User: The target is a DUF447 domain-containing protein from Alphaproteobacteria: MIREIIFSTSNKKGNFHMAPFGITIKGKDLIIAPFRPSKTLDNLLENPVGVMNYTDDAYLYAALVVGKGKYKVFPAKKIKGFVLKGSLAHSEVRVIRIKDDSTRPRLYLKKVYEKTHKPFQGFNRAQSAIIEVSVLISRLGILPFGEISKQIAIHKSCVDKTAGPREIAAWKLLMNRFNQFIKKRKKK

The starting design is a 65-residue minibinder: MTIQQLIEEGKKDSKKYKKQQKALRKFYKKVSKVLEKYADTDNYDKAIDKSYKLYKKLYKELEKV

This is the structural model for those sequences.
Amino acid sequence: MIREIIFSTSNKKGNFHMAPFGITIKGKDLIIAPFRPSKTLDNLLENPVGVMNYTDDAYLYAALVVGKGKYKVFPAKKIKGFVLKGSLAHSEVRVIRIKDDSTRPRLYLKKVYEKTHKPFQGFNRAQSAIIEVSVLISRLGILPFGEISKQIAIHKSCVDKTAGPREIAAWKLLMNRFNQFIKKRKKK
Amino acid sequence: MTIQQLIEEGKKDSKKYKKQQKALRKFYKKVSKVLEKYADTDNYDKAIDKSYKLYKKLYKELEKV
Repeated sequence: MIREIIFSTSNKKGNFHMAPFGITIKGKDLIIAPFRPSKTLDNLLENPVGVMNYTDDAYLYAALVVGKGKYKVFPAKKIKGFVLKGSLAHSEVRVIRIKDDSTRPRLYLKKVYEKTHKPFQGFNRAQSAIIEVSVLISRLGILPFGEISKQIAIHKSCVDKTAGPREIAAWKLLMNRFNQFIKKRKKK
Repeated sequence: MTIQQLIEEGKKDSKKYKKQQKALRKFYKKVSKVLEKYADTDNYDKAIDKSYKLYKKLYKELEKV
């Protein structure tokens, strides 16, 4: 099972970083596997604690993917780290084991504190489509262009049918990145 | 300069890159043992301090290679 969350890390100086991640849940194991290179990996090697932020804010997820995330934080309770302000809930975690890999080291996590902040209001299909397309946008230049284009078109109907203003804005962020990639591709 | 930047520069020389990968594997093995030792204790701050010392040692090793 994989949960899409926003993961908080910081260096020893307290400079924090937020990035979207799929956290693998396998039996009792929680696993984060950052690609090399990543700021998240650098921070975890320097300061092996972090925060799993549980949110339904697909806009922030999309914005972080395209490097335009804006957010506020507050200090974590048990670890030296930061919590995403506005999250539905969060878990504070320790790294307890590292399994080396050439491209994606696996860092095993243990929860040491968890708190609920706001209720989950139910699923929204535009939010789900935005999460899926955010992953596809992060793979531009890696996955076949035609497959990414096809999937964007398939997911657009969920946005058209169920989006609020924040989901529409998220879709626009993703399409701006996609269109920038198309323009660069045509100039070659 | 970050550890990731040092690794990217090392990729230009296969002997340098192989030495860097060996140092990284050693580092991950040592750090994993330290983190696991303190994972369920009130002394996890010791694991953070020990892992940071290993991190700094790795940085120096990657610079030398």

Where does it sit?

Model: Mainly its second and third helices cover a hydrophobic patch formed by target L45, P48, V49, V95, I96 and I98. Charged target residues, including R36, D42, E46, R94, D100 and K110, surround it. All structures and effects on binding described here are computed, not measured.

User: What do V31I, L35I and D40E do in the first trial?

Model: Computed binding holds level with the parent, the best design so far, so none is kept. In helix 2, I31 reaches target L45 and meets I98 more fully, while I35 gives up I98. The loop change D40E loses a salt bridge to target K110. Gains and losses may cancel.

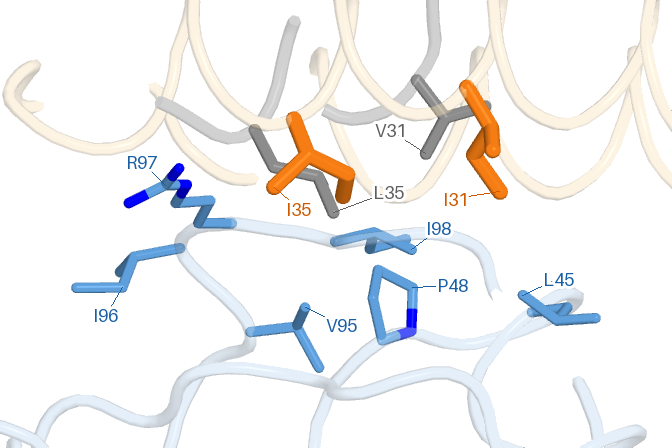
L35I and V31I near target L45, P48 and I98, with old side chains gray, new ones orange and target residues blue. Here and below, any dashes link polar atoms that lie close in one sampled model; the text follows the consensus of the predictions, so the two can differ.

User: And Q4W, L35E and Y52H?

Model: Computed binding drops sharply. In the parent, Q4 touches target P37 and D42, Y52 touches target K12 and E46, and L35 nestles among target P48, V95, I96 and I98. The variant cannot be placed reliably, so the cost of burying a charge at binder position 35 is only a plausible cause.

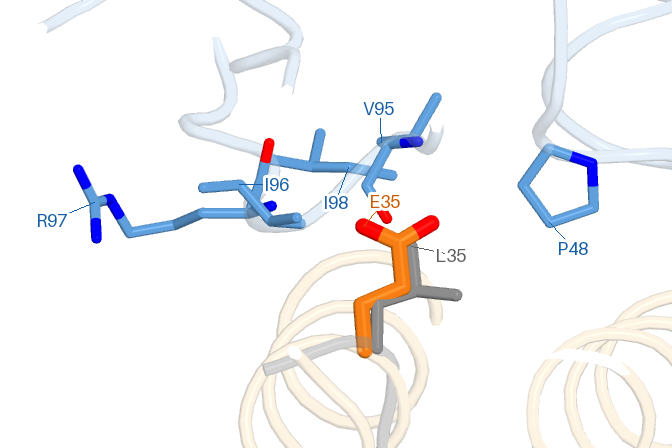
L35E overlaid on the parent's pose, beside target P48, V95, I96 and I98.

User: How about Y28E, V31I and Y55F?

Model: This variant greatly underperforms in silico, and its placement is uncertain. The parent's Y28 hydrogen-bonds to target R36 and lies against L45, I98, D100 and P105, a surface glutamate probably covers poorly. Binder Y55 also loses its hydroxyl near target E46, so blame cannot be assigned.

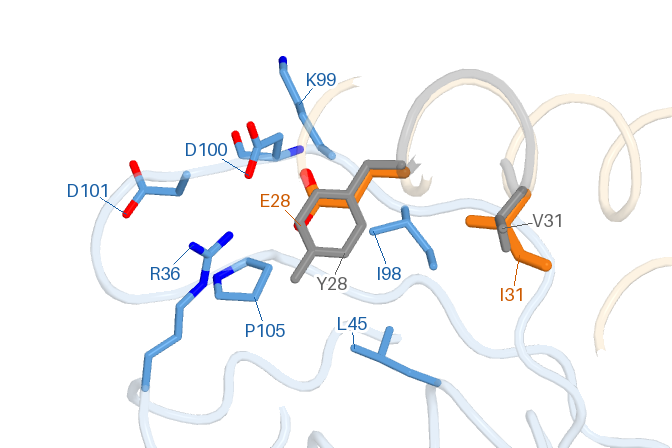
Y28E and V31I overlaid on the parent's pose, near target R36, L45, I98 and D100.

User: What happens with Q4L, L35M and Y55F?

Model: Computed binding goes far down. In helix 1, L4 trades target P37 and D42 for L41, while binder M35 and F55 keep their predecessors' partners. A backbone hydrogen bond from binder E36 to target I96 disappears, but the first trial loses that harmlessly. The contacts do not explain so large a fall.

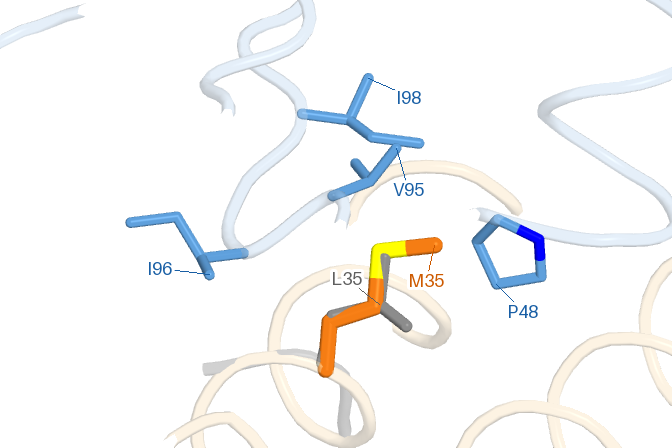
L35M among target P48, V95, I96 and I98.

User: What of Y28F, L35R and Y44W?

Model: They underperform in silico. Binder F28 loses the hydrogen bond to target R36 and keeps only I98 and D100. Binder R35 bonds to the target's V95 backbone but leaves I98. In helix 3, W44 gives up target V49 and the backbone bonds to P48 and V95. Thinner coverage of the patch may be responsible.

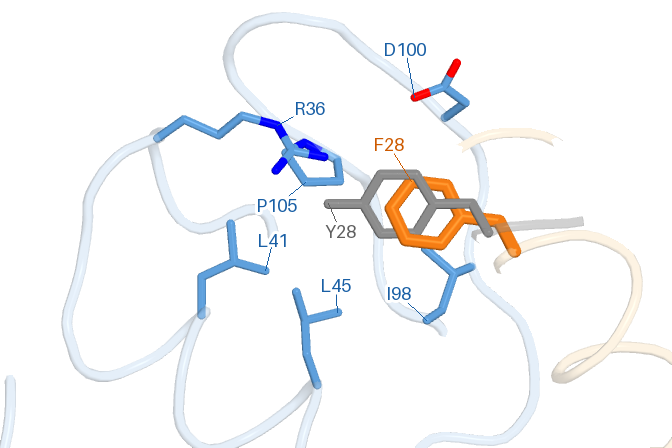
Y28F with target R36, L45, I98 and D100.

User: And Q4L, S32N and Y44F?

Model: Computed binding goes up, and this becomes the parent. Binder L4 keeps target P37 and D42 and adds R36 and L41. In helix 2, N32 retains serine's bond to the target's I98 backbone and reaches R97. Binder F44 stays against target V49 and R94, suggesting that tyrosine's hydrogen bonds are dispensable there. Q4L also appears in an earlier losing set, so the credit belongs to the combination.

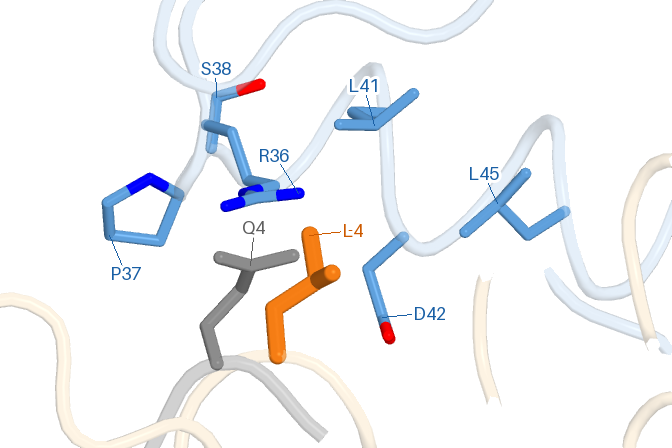
Q4L beside target R36, P37, L41 and D42.

User: What do Q21E, S51A and L62V give?

Model: The variant outperforms its parent in silico, and all three carry forward. In helix 2, E21 turns a hydrogen bond with target R36 into a salt bridge. In helix 3, A51 settles against target P48, which serine only grazes. Charge pairing and nonpolar packing could both help. Binder position 62 makes no lasting contact either way.

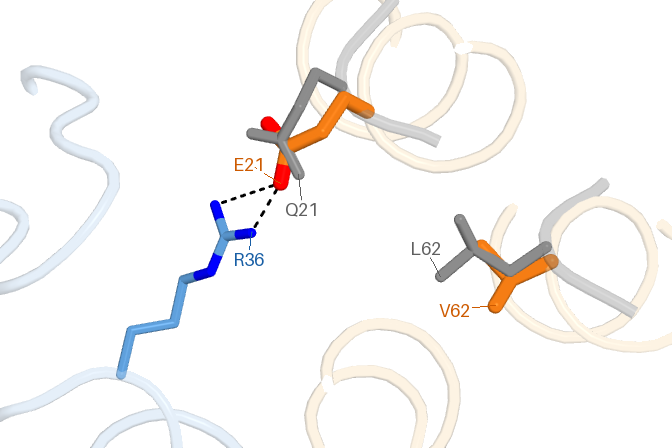
Q21E and L62V, shown with target R36.

User: How do R25Q, A39G and Y52R fare?

Model: Computed binding falls steeply. New hydrogen bonds join binder Q25 to target D100 and binder R52 to target N47, yet G39, at the end of helix 2, loses alanine's contact with target I96. Glycine may also loosen the helix, and arginine may replace the aromatic ring poorly.

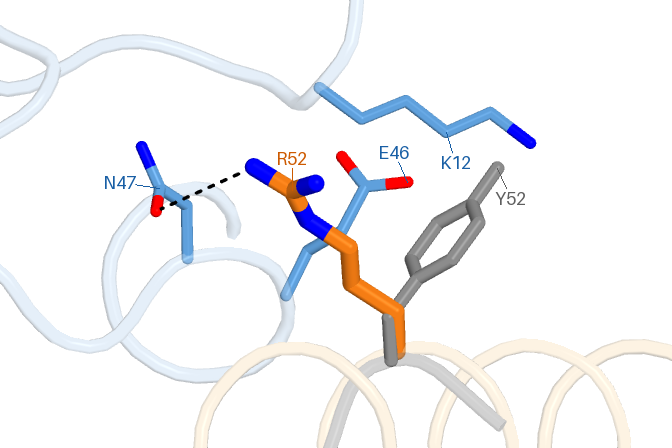
Y52R near target K12, E46 and N47.

User: What about I7W, F27I and L35Y?

Model: These underperform by a wide margin in silico, leaving no trustworthy arrangement to inspect. The parent's I7 skims target R36, its F27 rests on target L45, and its L35 sits in the hydrophobic patch. Added bulk, a lost ring or a buried hydroxyl might each interfere.

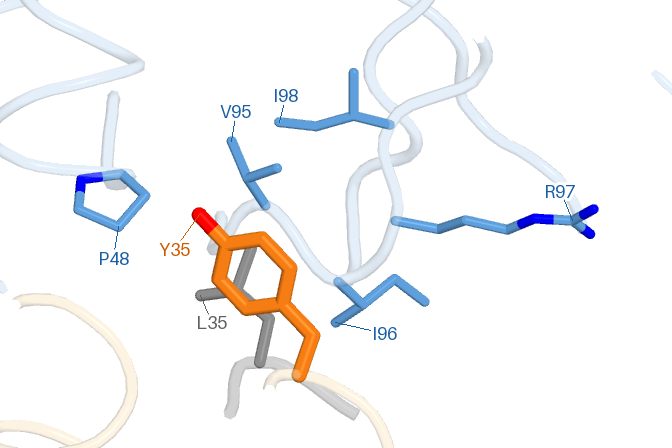
L35Y with target P48, V95, I96 and I98.

User: And L24M, F27L and Y28R?

Model: There is a large drop in computed binding. In the parent, these helix 2 positions face target R36, L45, and I98 with D100, respectively. Removing neighboring aromatic rings plausibly weakens packing, though the new contacts cannot be modelled with confidence.

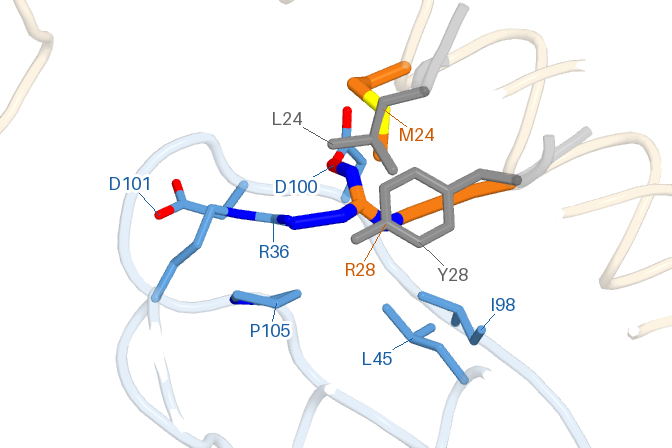
Y28R and L24M near target R36, L45, I98 and D100.

User: What follows from E21I, A39S and F44K?

Model: Computed binding goes down heavily, with no dependable placement. Binder I21 cannot form glutamate's salt bridge to target R36, and K44 would put a positive charge where the binder's ring meets target V49 and R94. Either could hurt.

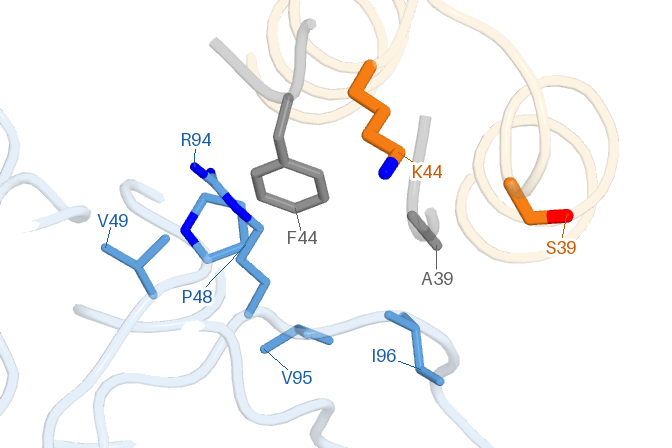
F44K and A39S beside target V49, R94 and I96.

User: How does the trial of Y17W, A51V and Y55Q go?

Model: It underperforms in silico. Binder Q55 only brushes target L45 and E46, where tyrosine lies snugly, and binder W17 loses a faint contact with target R36. Binder V51 still meets target P48, so the missing ring at position 55 seems the likelier cause.

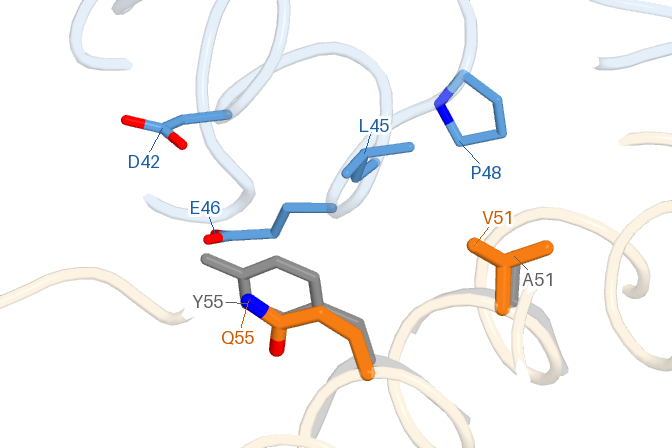
Y55Q and A51V with target L45, E46 and P48.

User: And Y17F, E21Y and A39Q?

Model: Computed binding goes down. Binder Y21 leans on target R36 and hydrogen-bonds to D100, but the salt bridge is gone. Binder Q39 preserves alanine's contacts with target R94 and I96, while the binder's F17 has no stable partner. Losing the charge pair may matter most.

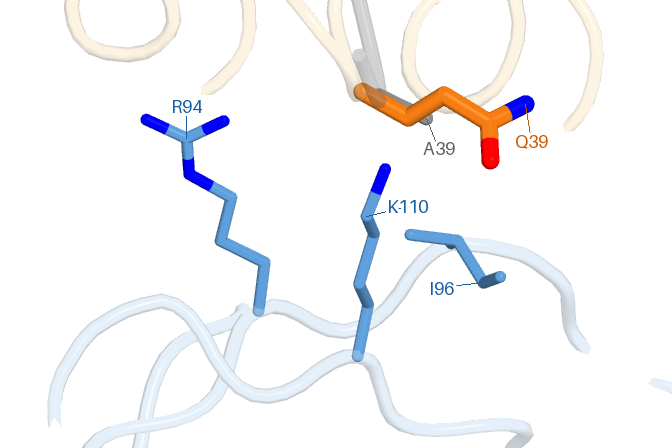
A39Q near target R94, I96 and K110.

User: What do L35F, Y38F and A51V do?

Model: They leave computed binding essentially unchanged, so the parent stays. Binder F35 keeps leucine's partners and adds target R97, binder F38 bonds through its backbone to target R94, and binder V51 remains on target P48. Possibly offsetting the gains, binder A39 leaves target I96 and binder D40 loses its salt bridge to target K110.

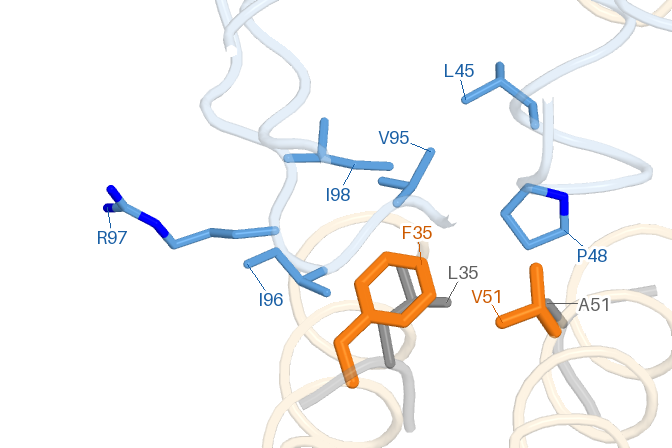
L35F and A51V among target P48, V95, I96, R97 and I98.

User: How about T2Y, E21Q and F44E?

Model: This set underperforms severely in silico. Near the binder's N-terminus, Y2 shifts its hydrogen bond from target D42 to target K39. Binder Q21 offers target R36 only a hydrogen bond, and binder E44 loses target V49 without forming a salt bridge to R94. Lost charge pairing and hydrophobic contact probably both contribute.

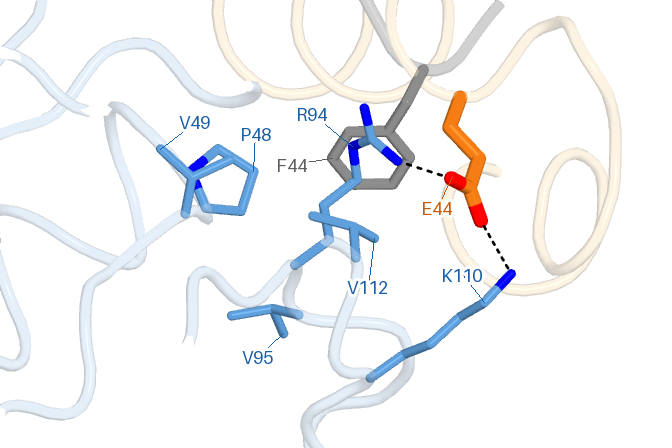
F44E beside target V49, R94 and K110.

User: And T2S, E9K and G10S?

Model: Computed binding rises, and the changes are kept. Binder S2 touches and hydrogen-bonds to target D42 just as threonine does. Positions 9 and 10 in helix 1 make no persistent target contact before or after, so the contacts leave this gain unexplained.

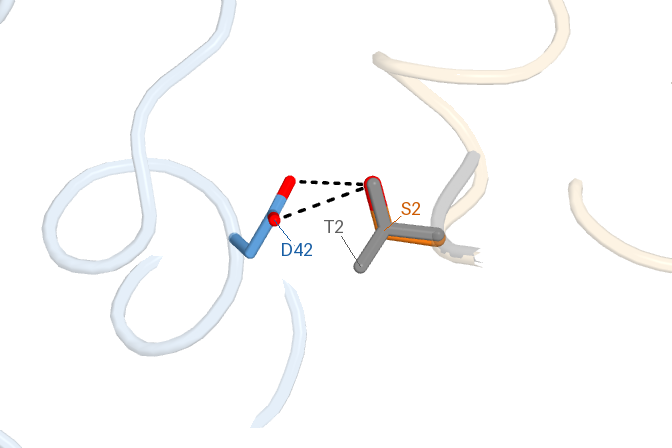
T2S next to target D42.

User: Which design is best overall?

Model: The one carrying T2S, Q4L, E9K, G10S, Q21E, S32N, Y44F, S51A and L62V, which far outperforms the start in silico and has a confidently predicted interface: MSILQLIEKSKKDSKKYKKQEKALRKFYKKVNKVLEKYADTDNFDKAIDKAYKLYKKLYKEVEKV

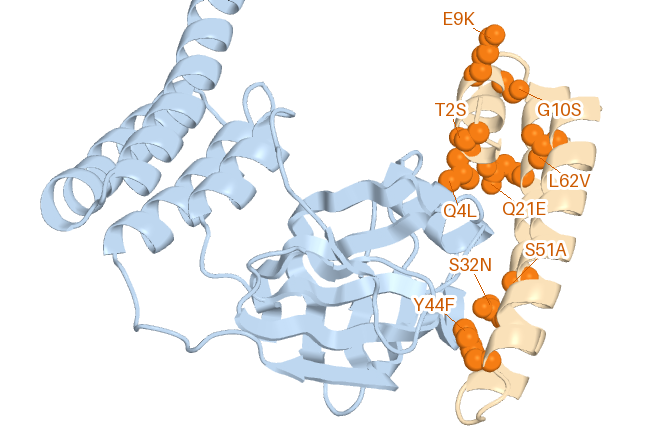
The final complex, with the target pale blue, the binder pale orange and side chains that differ from the start as orange spheres.

User: What does this target want from a binder?

Model: Changes always come in groups, so single-position preferences are inferences. The predictions favor a nonpolar center: binder L35 on target P48, V95, I96 and I98, binder F44 on target V49 and R94, and binder I48 and A51 on target P48. They also favor keeping the binder's aromatic F27, Y28, Y52 and Y55. At the rim, they favor binder E21 paired with target R36, binder L4 against target P37 and L41, a small hydroxyl side chain at position 2 for target D42, and binder N32 bonded to the target's I98 backbone.

Binder position 35 appears to tolerate isoleucine or phenylalanine, whereas sets with methionine, tyrosine or a charge there lower computed binding. The predictions also disfavor charge at binder position 44, replacing E21 or A39, and trading packed rings for polar side chains.